Client: Which surface of the target does this minibinder cover? The target is dTDP-4-dehydrorhamnose 3,5-epimerase from Oxalobacter, and the binder has 63 residues.

Target: MNITNTAIREVKIVNPDVFHDSNGFLIEDFNLETFGKALDHAVEFVDERLIHSGRHELMGLHYQLPPHAQEKLVHVTNGQTFQVAVDLRKSSPDFGKWIGTVVSDENRIRFWVPEGFGHGFVTLSDFADIAIGVTKAFDKESERCIRWDDPALEIDWHGIIAPRVSLKDLEGKLLYEAQVFV

Starting binder: NEEDRRSAKRMIKRLKKLKPGQNTEVILWLDGEQVEFEIPVDENWEERKEEVIEFLEDYLKSQ

Backbone model:
């Protein structure tokens, strides 16, 4: 397992070692303890989100406010997605900046979204099966959404300009009016 | 429609492989709406997982 920084260092890409066993089955070498050591803190996923998403469906940008702020590890078991993290820490030099990457069953990477970031994705293939591990429990009262198309963020959703978005996510706030992180 | 059937079938397959260990939220689109189910990790975990599977199986029968 190899962990690489993105242009926003707190956002990580996890590249698994992949090999075949003696029966030809694919084995993916992800280890939570090794990952926690690389981050220099223990990581425990307490909740999981299983998502099935169709072509050009977009979810996000989602986060939870303190004391329920979440770290997330995004994995795609089938299909191809464009995953996005947005820095929502007002004190950060990268506030309002974003990182995007393709996460798929072919490249088998995992996308690490640290606490203080908004997360979203759009499905590029006909469908995608997505699993997201989170380090704090889901909490409806602390959940927030920022508009995927907020002009202040200037997110390029991998060239997709007319995604399908849930009514809940269409009601997301613009960044300037959103309650975010210090 | 056929996309909704695919969604339900694939989620059933994923749920049948699911092991207890953490709370799970299940999200998919059915009939133009995003639906969510919760499967808390507690003494009723298996029963609640089966209830979600049964809901999706019943959905497939109605299509």
């Amino acid at each position: 397992m190899n962990i690489t920084n993105t242009a926003i260092r707190e956002v990580k890409i996890v590249n698994p070692d992949v090999f075949h066993d003696s029966n030809g089955f694919l084995i993916e070498d992800f280890n939570l303890e090794t990952f926690g050591k690389a981050l220099d803190h223990a990581v425990e996923f307490v909740d999981e989100r299983l998502i099935h998403s169709g072509r050009h469906e977009l979810m996000g940008l989602h986060y939870q406010l303190p004391p329920h702020a979440q770290e997330k590890l995004v994995h795609v078991t089938n299909g191809q997605t464009f995953q996005v993290a947005v820095d929502l820490r007002k004190s950060s030099p990268d506030f309002g900046k974003w990182i995007g990457t393709v996460v798929s069953d072919e490249n088998r990477i995992r996308f690490w979204v640290p606490e203080g970031f908004g997360h979203g994705f759009v499905t590029l293939s006909d469908f995608a099966d997505i699993a997201i591990g989170v380090t704090k429990a889901f909490d409806k009262e602390s959940e927030r959404c920022i508009r995927w198309d907020d002009p202040a963020l200037e997110i390029d959703w991998h060239g997709i300009i007319a995604p399908r978005v849930s009514l809940k996510d269409l009601e997301g706030k613009l960044l300037y009016e959103a309650q975010v992180f210090v | 429609n056929e996309e909704d059937r695919r969604s339900a079938k694939r989620m059933i397959k994923r749920l049948k492989k699911l092991k207890p260990g953490q709370n799970t939220e299940v999200i998919l689109w059915l009939d133009g709406e995003q639906v969510e189910f919760e499967i808390p990790v507690d003494e009723n975990w298996e029963e609640r997982k089966e209830e979600v599977i049964e809901f999706l199986e019943d959905y497939l029968k109605s299509q």

Consultant: It covers the target strand running from Val46 to Ser53, with a patch around Phe127 and Asp129 and another around Met59, Phe138 and Lys168. The binder's first strand pairs with that target strand, its first helix lies over the Phe127 patch, and its second strand reaches Lys168. These structures are all models, and the binding outcomes are predicted from them rather than measured.

Client: What do the binder mutations Q22K and T24I do?

Consultant: That mutant ranks higher than the start and becomes the incumbent, the design that mutations are added to and judged against. Loop residue 22 gives up a hydrogen bond to target Glu48 and rests against target Val46. On the first strand, Ile24 meets target Leu50 as threonine did. A more hydrophobic side chain plausibly suits that leucine, though neither mutation is tested alone.

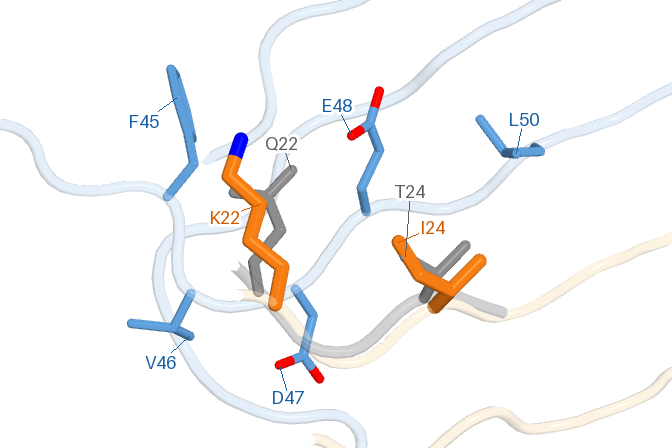
Q22K and T24I near target Val46, Glu48 and Leu50, with old side chains gray, new ones orange and target residues blue. Dashes in these pictures mark polar contacts in a single prediction; the discussion ignores those that don't recur across predictions.

Client: How about R6Y with N23D?

Consultant: It is expected to be a much weaker binder. In the first helix, Tyr6 still touches target Phe127 but lacks arginine's hydrogen bond to the backbone of target Asp126. On the strand, Asn23 was hydrogen-bonded to target Asp47, whereas Asp23 sets a negative charge beside it, probably causing repulsion. Backbone pairing with target Val46 also goes.

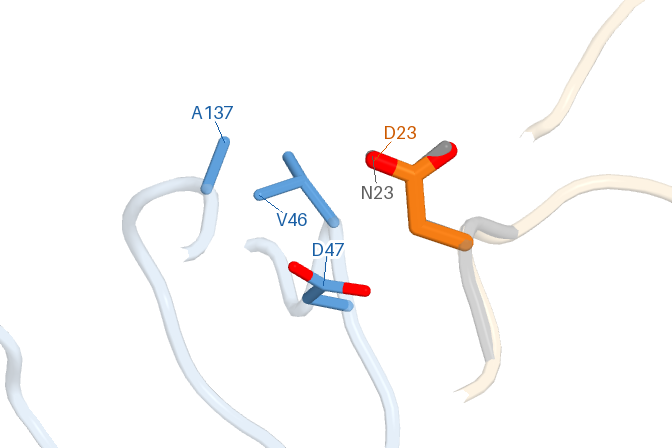
N23D beside target Val46, Asp47 and Ala137.

Client: And R10L with K22W?

Consultant: This pair ranks far lower. Leu10 keeps the helix against target His52 and Phe127 but cannot replace arginine's salt bridge to target Asp129. Trp22 leaves target Val46 for Phe45 and Glu48. The lost charge pair is a likely cost, although the bulky tryptophan may contribute.

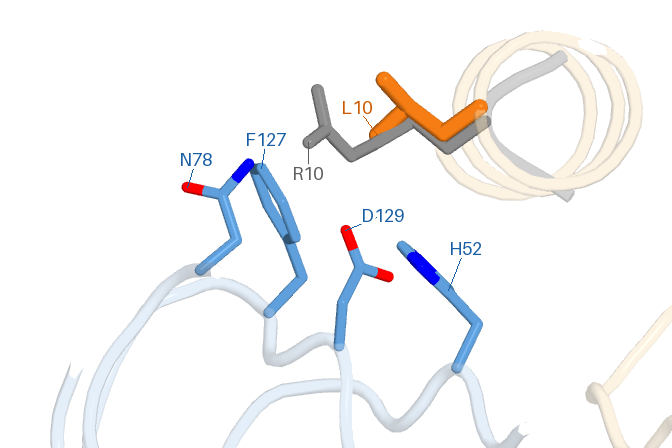
R10L among target His52, Phe127 and Asp129.

Client: What happens with S7E, L15F, L18M and I24R?

Consultant: The mutant ranks lower. Arg24 gains a salt bridge to target Glu48 and still meets target Leu50, but Met18 only grazes that leucine, and Phe15 loses an already faint contact with it. Glu7 reaches target Phe127, while binder Arg6 loses its hold on target Asp126 and Phe127. The new salt bridge apparently does not make up for these losses.

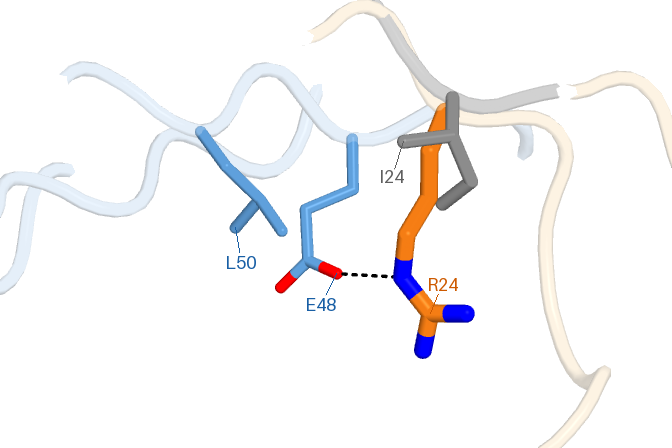
I24R with target Glu48 and Leu50.

Client: Where does M11S with E25H land?

Consultant: Far lower than the incumbent. Met11 reached from the helix to target Leu50, Ile51 and His52; the small serine meets only His52, with a hydrogen bond. His25 preserves the strand pairing but drops the salt bridge to target Arg49. Thinner hydrophobic cover on the target strand may be part of the cause.

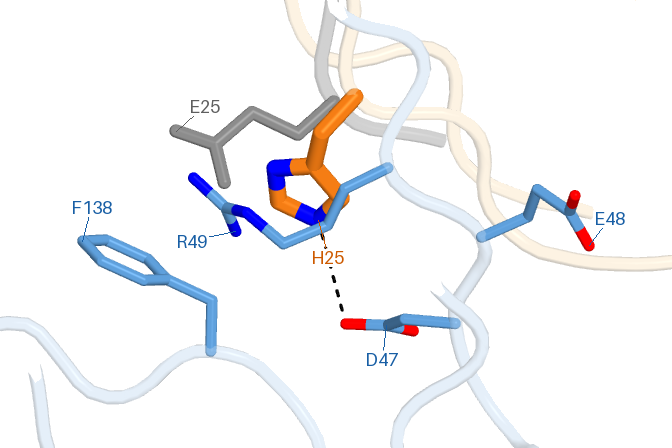
E25H near target Asp47, Arg49 and Phe138.

Client: What about R14H and K22I?

Consultant: Much weaker binding is predicted. Binder Arg14 formed a salt bridge with target Asp129 and hydrogen bonds to the backbone of target Ile51 and Ile130. Histidine, shorter and mostly neutral, makes no lasting contact. The helix also loses Arg6's contacts and Arg10's salt bridge, suggesting that Arg14 helps seat it. Ile22, which moves from target Val46 to Glu48, could share the blame.

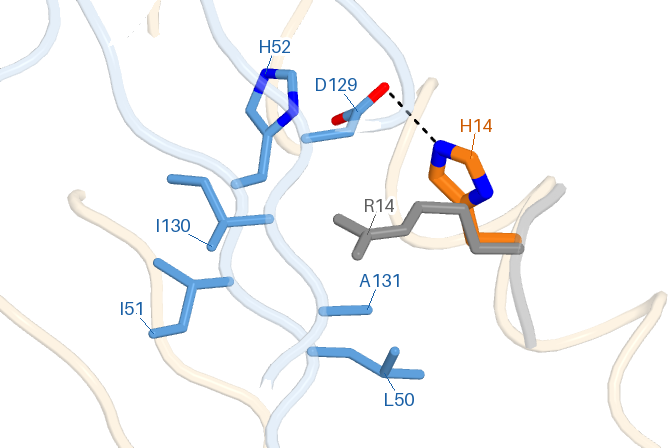
R14H with target Ile51, Asp129 and Ile130.

Client: How do E3Q, L15M, E25D and L28Y fare?

Consultant: Together they rank far lower. Asp25 retains glutamate's contacts, including the bridge to target Arg49, and Tyr28 sits more fully against target His52. Gln3 brushes target Asp126, and Met15 drifts off target Leu50. Those small changes explain little, though binder Arg6 also loses its contacts and binder Met11 leaves target Ile51.

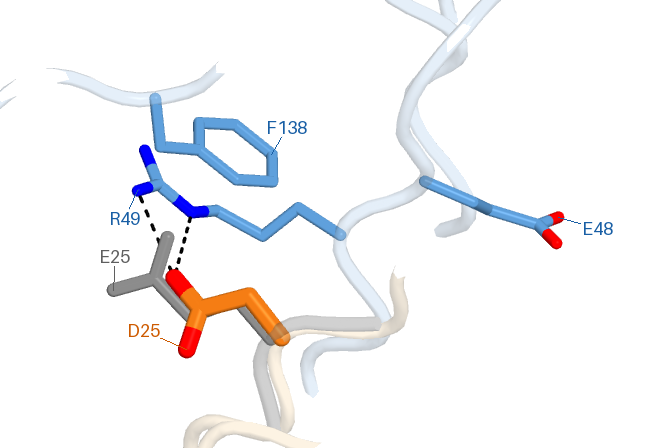
E25D beside target Glu48, Arg49 and Phe138.

Client: And E3R, M11Q, L15E and E25Q?

Consultant: This mutant is expected to be a far weaker binder. It has no reliable placement on the target, so its contacts are unknown. Making binder Met11 and Leu15 polar near target Leu50 could be costly, but that is an inference from the old contacts alone.

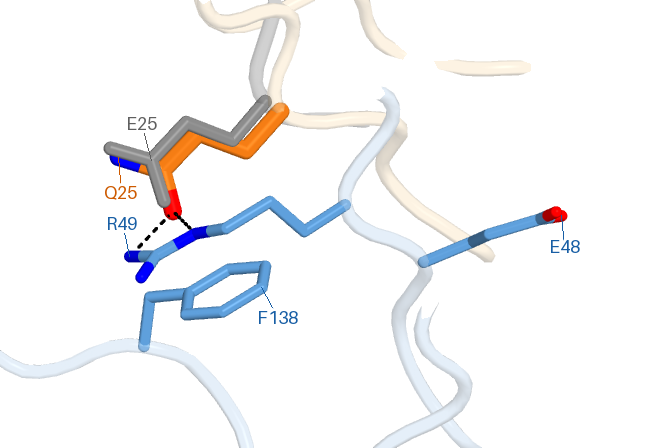
E25Q with target Glu48, Arg49 and Phe138.

Client: What does S7N with L28Y give?

Consultant: A far lower rank. Asn7 adds a hydrogen bond to target His52, and Tyr28 leans on the same ring, which leucine only skimmed. Meanwhile binder Arg6 loses target Asp126 and Phe127, and binder Met11 loses target Leu50. Larger side chains around His52 may nudge the helix aside; both mutants with Tyr28 lose the Arg6 contacts.

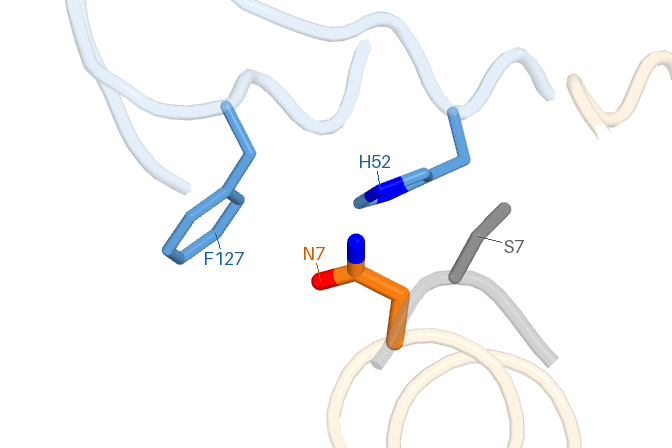
S7N next to target His52 and Phe127.

Client: How about S7T, L15Y, I24V and E25R?

Consultant: The prediction is a much weaker binder, with a position too uncertain to read contacts from. Arg25 would put a positive charge where glutamate paired with target Arg49, and Val24 would offer target Leu50 less surface. Neither idea can be separated from the two helix mutations.

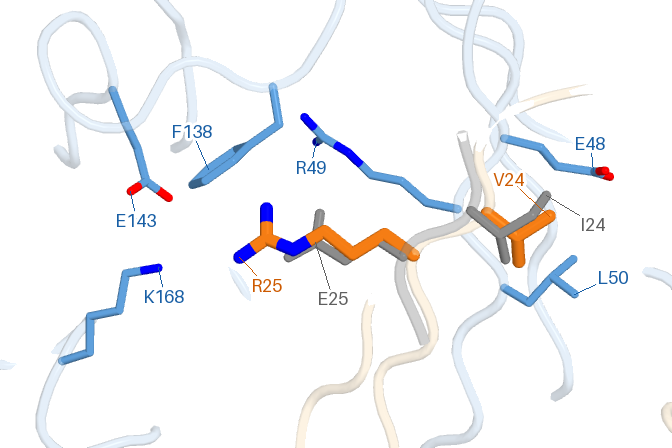
E25R and I24V with target Arg49, Leu50, Phe138 and Lys168.

Client: What of E3D, R6P, L18A and I27Q?

Consultant: That combination ranks far lower, and the binder shifts on the target. Gln27 keeps the backbone pairing but loses isoleucine's hydrophobic contacts with target Ile51 and Met59. Ala18 no longer reaches target Leu50, and Pro6 loses arginine's contacts and may distort the helix. Residue 3 stays out of contact. Several supports vanish together, so none can be singled out.

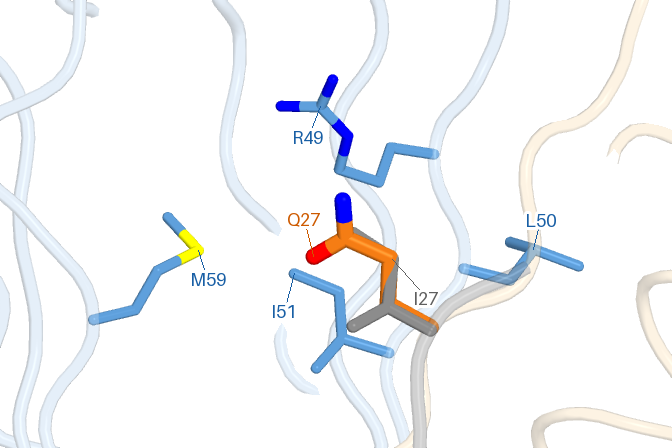
I27Q among target Arg49, Leu50, Ile51 and Met59.

Client: What happens with E38K and R48Q?

Consultant: This mutant is expected to be a stronger binder and becomes the incumbent. On the second strand, Glu38 had no stable contact, whereas Lys38 lies against target Phe138, which binder Glu25 now leaves. Lysine's long, positively tipped chain can suit an aromatic ring. Binder residue 48, in the second helix, stays off the target before and after, though it might help indirectly.

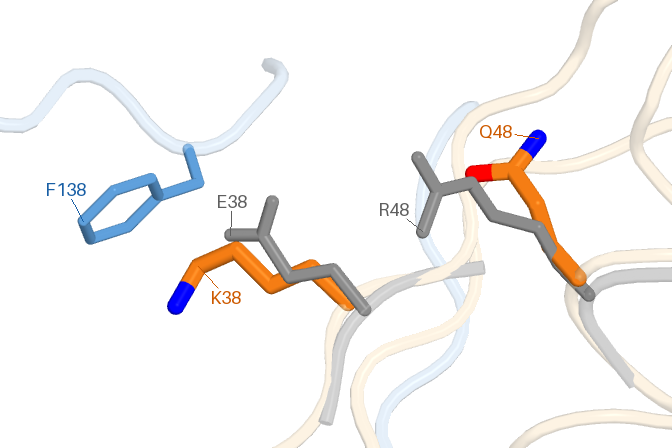
E38K and R48Q, with target Phe138.

Client: And R6M, R14Q, K22Y and N23Y?

Consultant: They rank far lower, and the models settle on no dependable arrangement. The mutations remove two arginines that bonded to the target backbone and the asparagine that bonded to target Asp47, while putting two bulky rings around the start of the binder's strand. Any of these could matter.

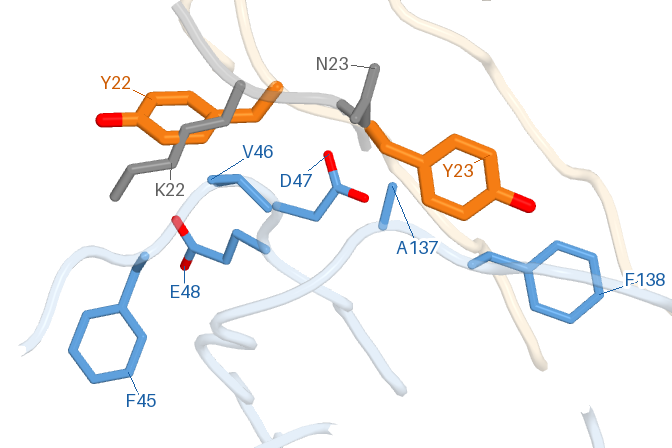
N23Y and K22Y near target Phe45, Val46, Asp47 and Glu48.

Client: How does L18M with K38E compare?

Consultant: It is expected to be a much weaker binder. Loop residue 18 keeps target Leu50 and adds target Glu48, while the restored Glu38 has only a glancing contact with target Phe138. That fits a preference for lysine at 38, but Met18 appears only in lower-ranking mutants too, and the contacts hardly explain so large a drop.

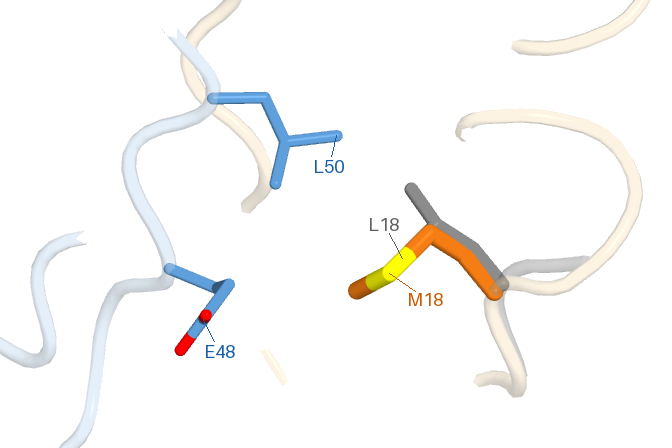
L18M beside target Glu48 and Leu50.

Client: What about R14G and E25F?

Consultant: This pair ranks far lower. Glycine erases all of Arg14's contacts, including the bridge to target Asp129, and tends to destabilize helices. Phe25 loses the bridge to target Arg49 and meets target Phe138, which binder Lys38 vacates. As with histidine and glutamine at 14, the missing arginine is a likely cause, though never isolated.

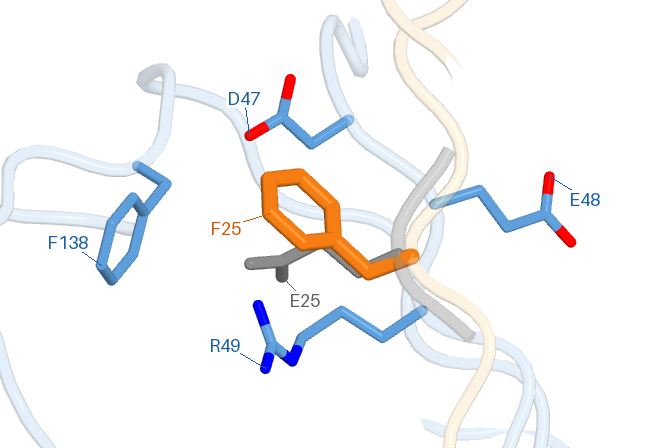
E25F with target Asp47, Arg49 and Phe138.

Client: And D4S, S7A, E25M and V41N?

Consultant: The mutant ranks higher, and all four mutations join the incumbent. Glu25 paired with target Arg49 but also sat near the negative target Asp47. Met25 sheds both interactions, keeps the backbone pairing and contacts target Phe138, plausibly a favorable trade. Ala7 touches target His52 as serine did and generally suits a helix better. Residues 4 and 41 make no lasting target contact in either form, and the credit cannot be divided.

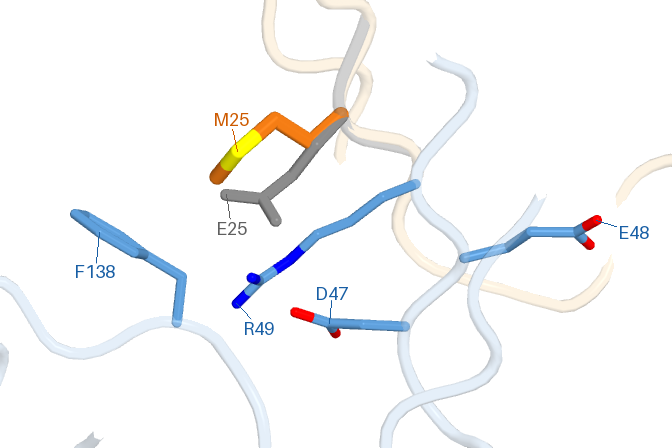
E25M with target Asp47, Arg49 and Phe138.

Client: Which design comes out best overall?

Consultant: The one carrying D4S, S7A, Q22K, T24I, E25M, E38K, V41N and R48Q. It ranks far higher than the start, and its interface is predicted with confidence.

Final binder: NEESRRAAKRMIKRLKKLKPGKNIMVILWLDGEQVEFKIPNDENWEEQKEEVIEFLEDYLKSQ

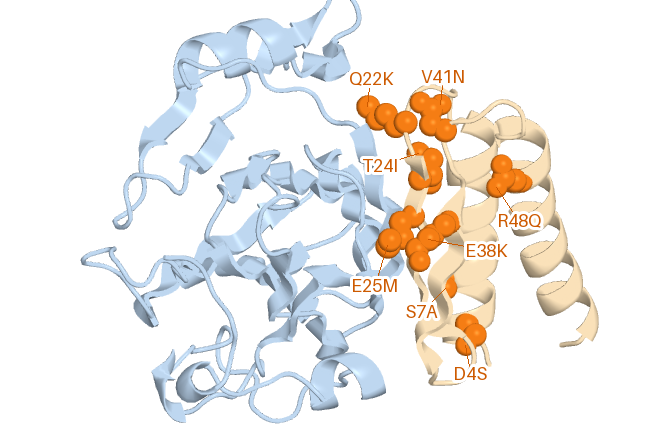
The whole final complex, with the target pale blue, the binder pale orange and side chains that differ from the start as orange spheres.

Client: So what does this target want from a binder?

Consultant: The predictions favor a strand whose residues 23, 25 and 27 pair with the backbone of target Val46, Glu48, Leu50 and His52. Beside it, they favor helix arginines: Arg6 for the backbone of target Asp126, Arg10 for target Asp129, and Arg14 for both Asp129 and the nearby target backbone.

They also favor hydrophobic cover, with binder Met11, Leu18 and Ile24 around target Leu50, and binder Ile27 against target Ile51 and Met59. A neutral hydrogen-bonding Asn23 suits target Asp47, a small residue at 7 suits target His52, and binder Met25 and Lys38 suit target Phe138. The salt bridge from position 25 to target Arg49 appears dispensable.

The predictions argue against removing the helix arginines, placing an acid beside target Asp47, crowding target His52, or making the hydrophobic contacts small or polar. Since every mutant combines mutations, each of these preferences remains an inference.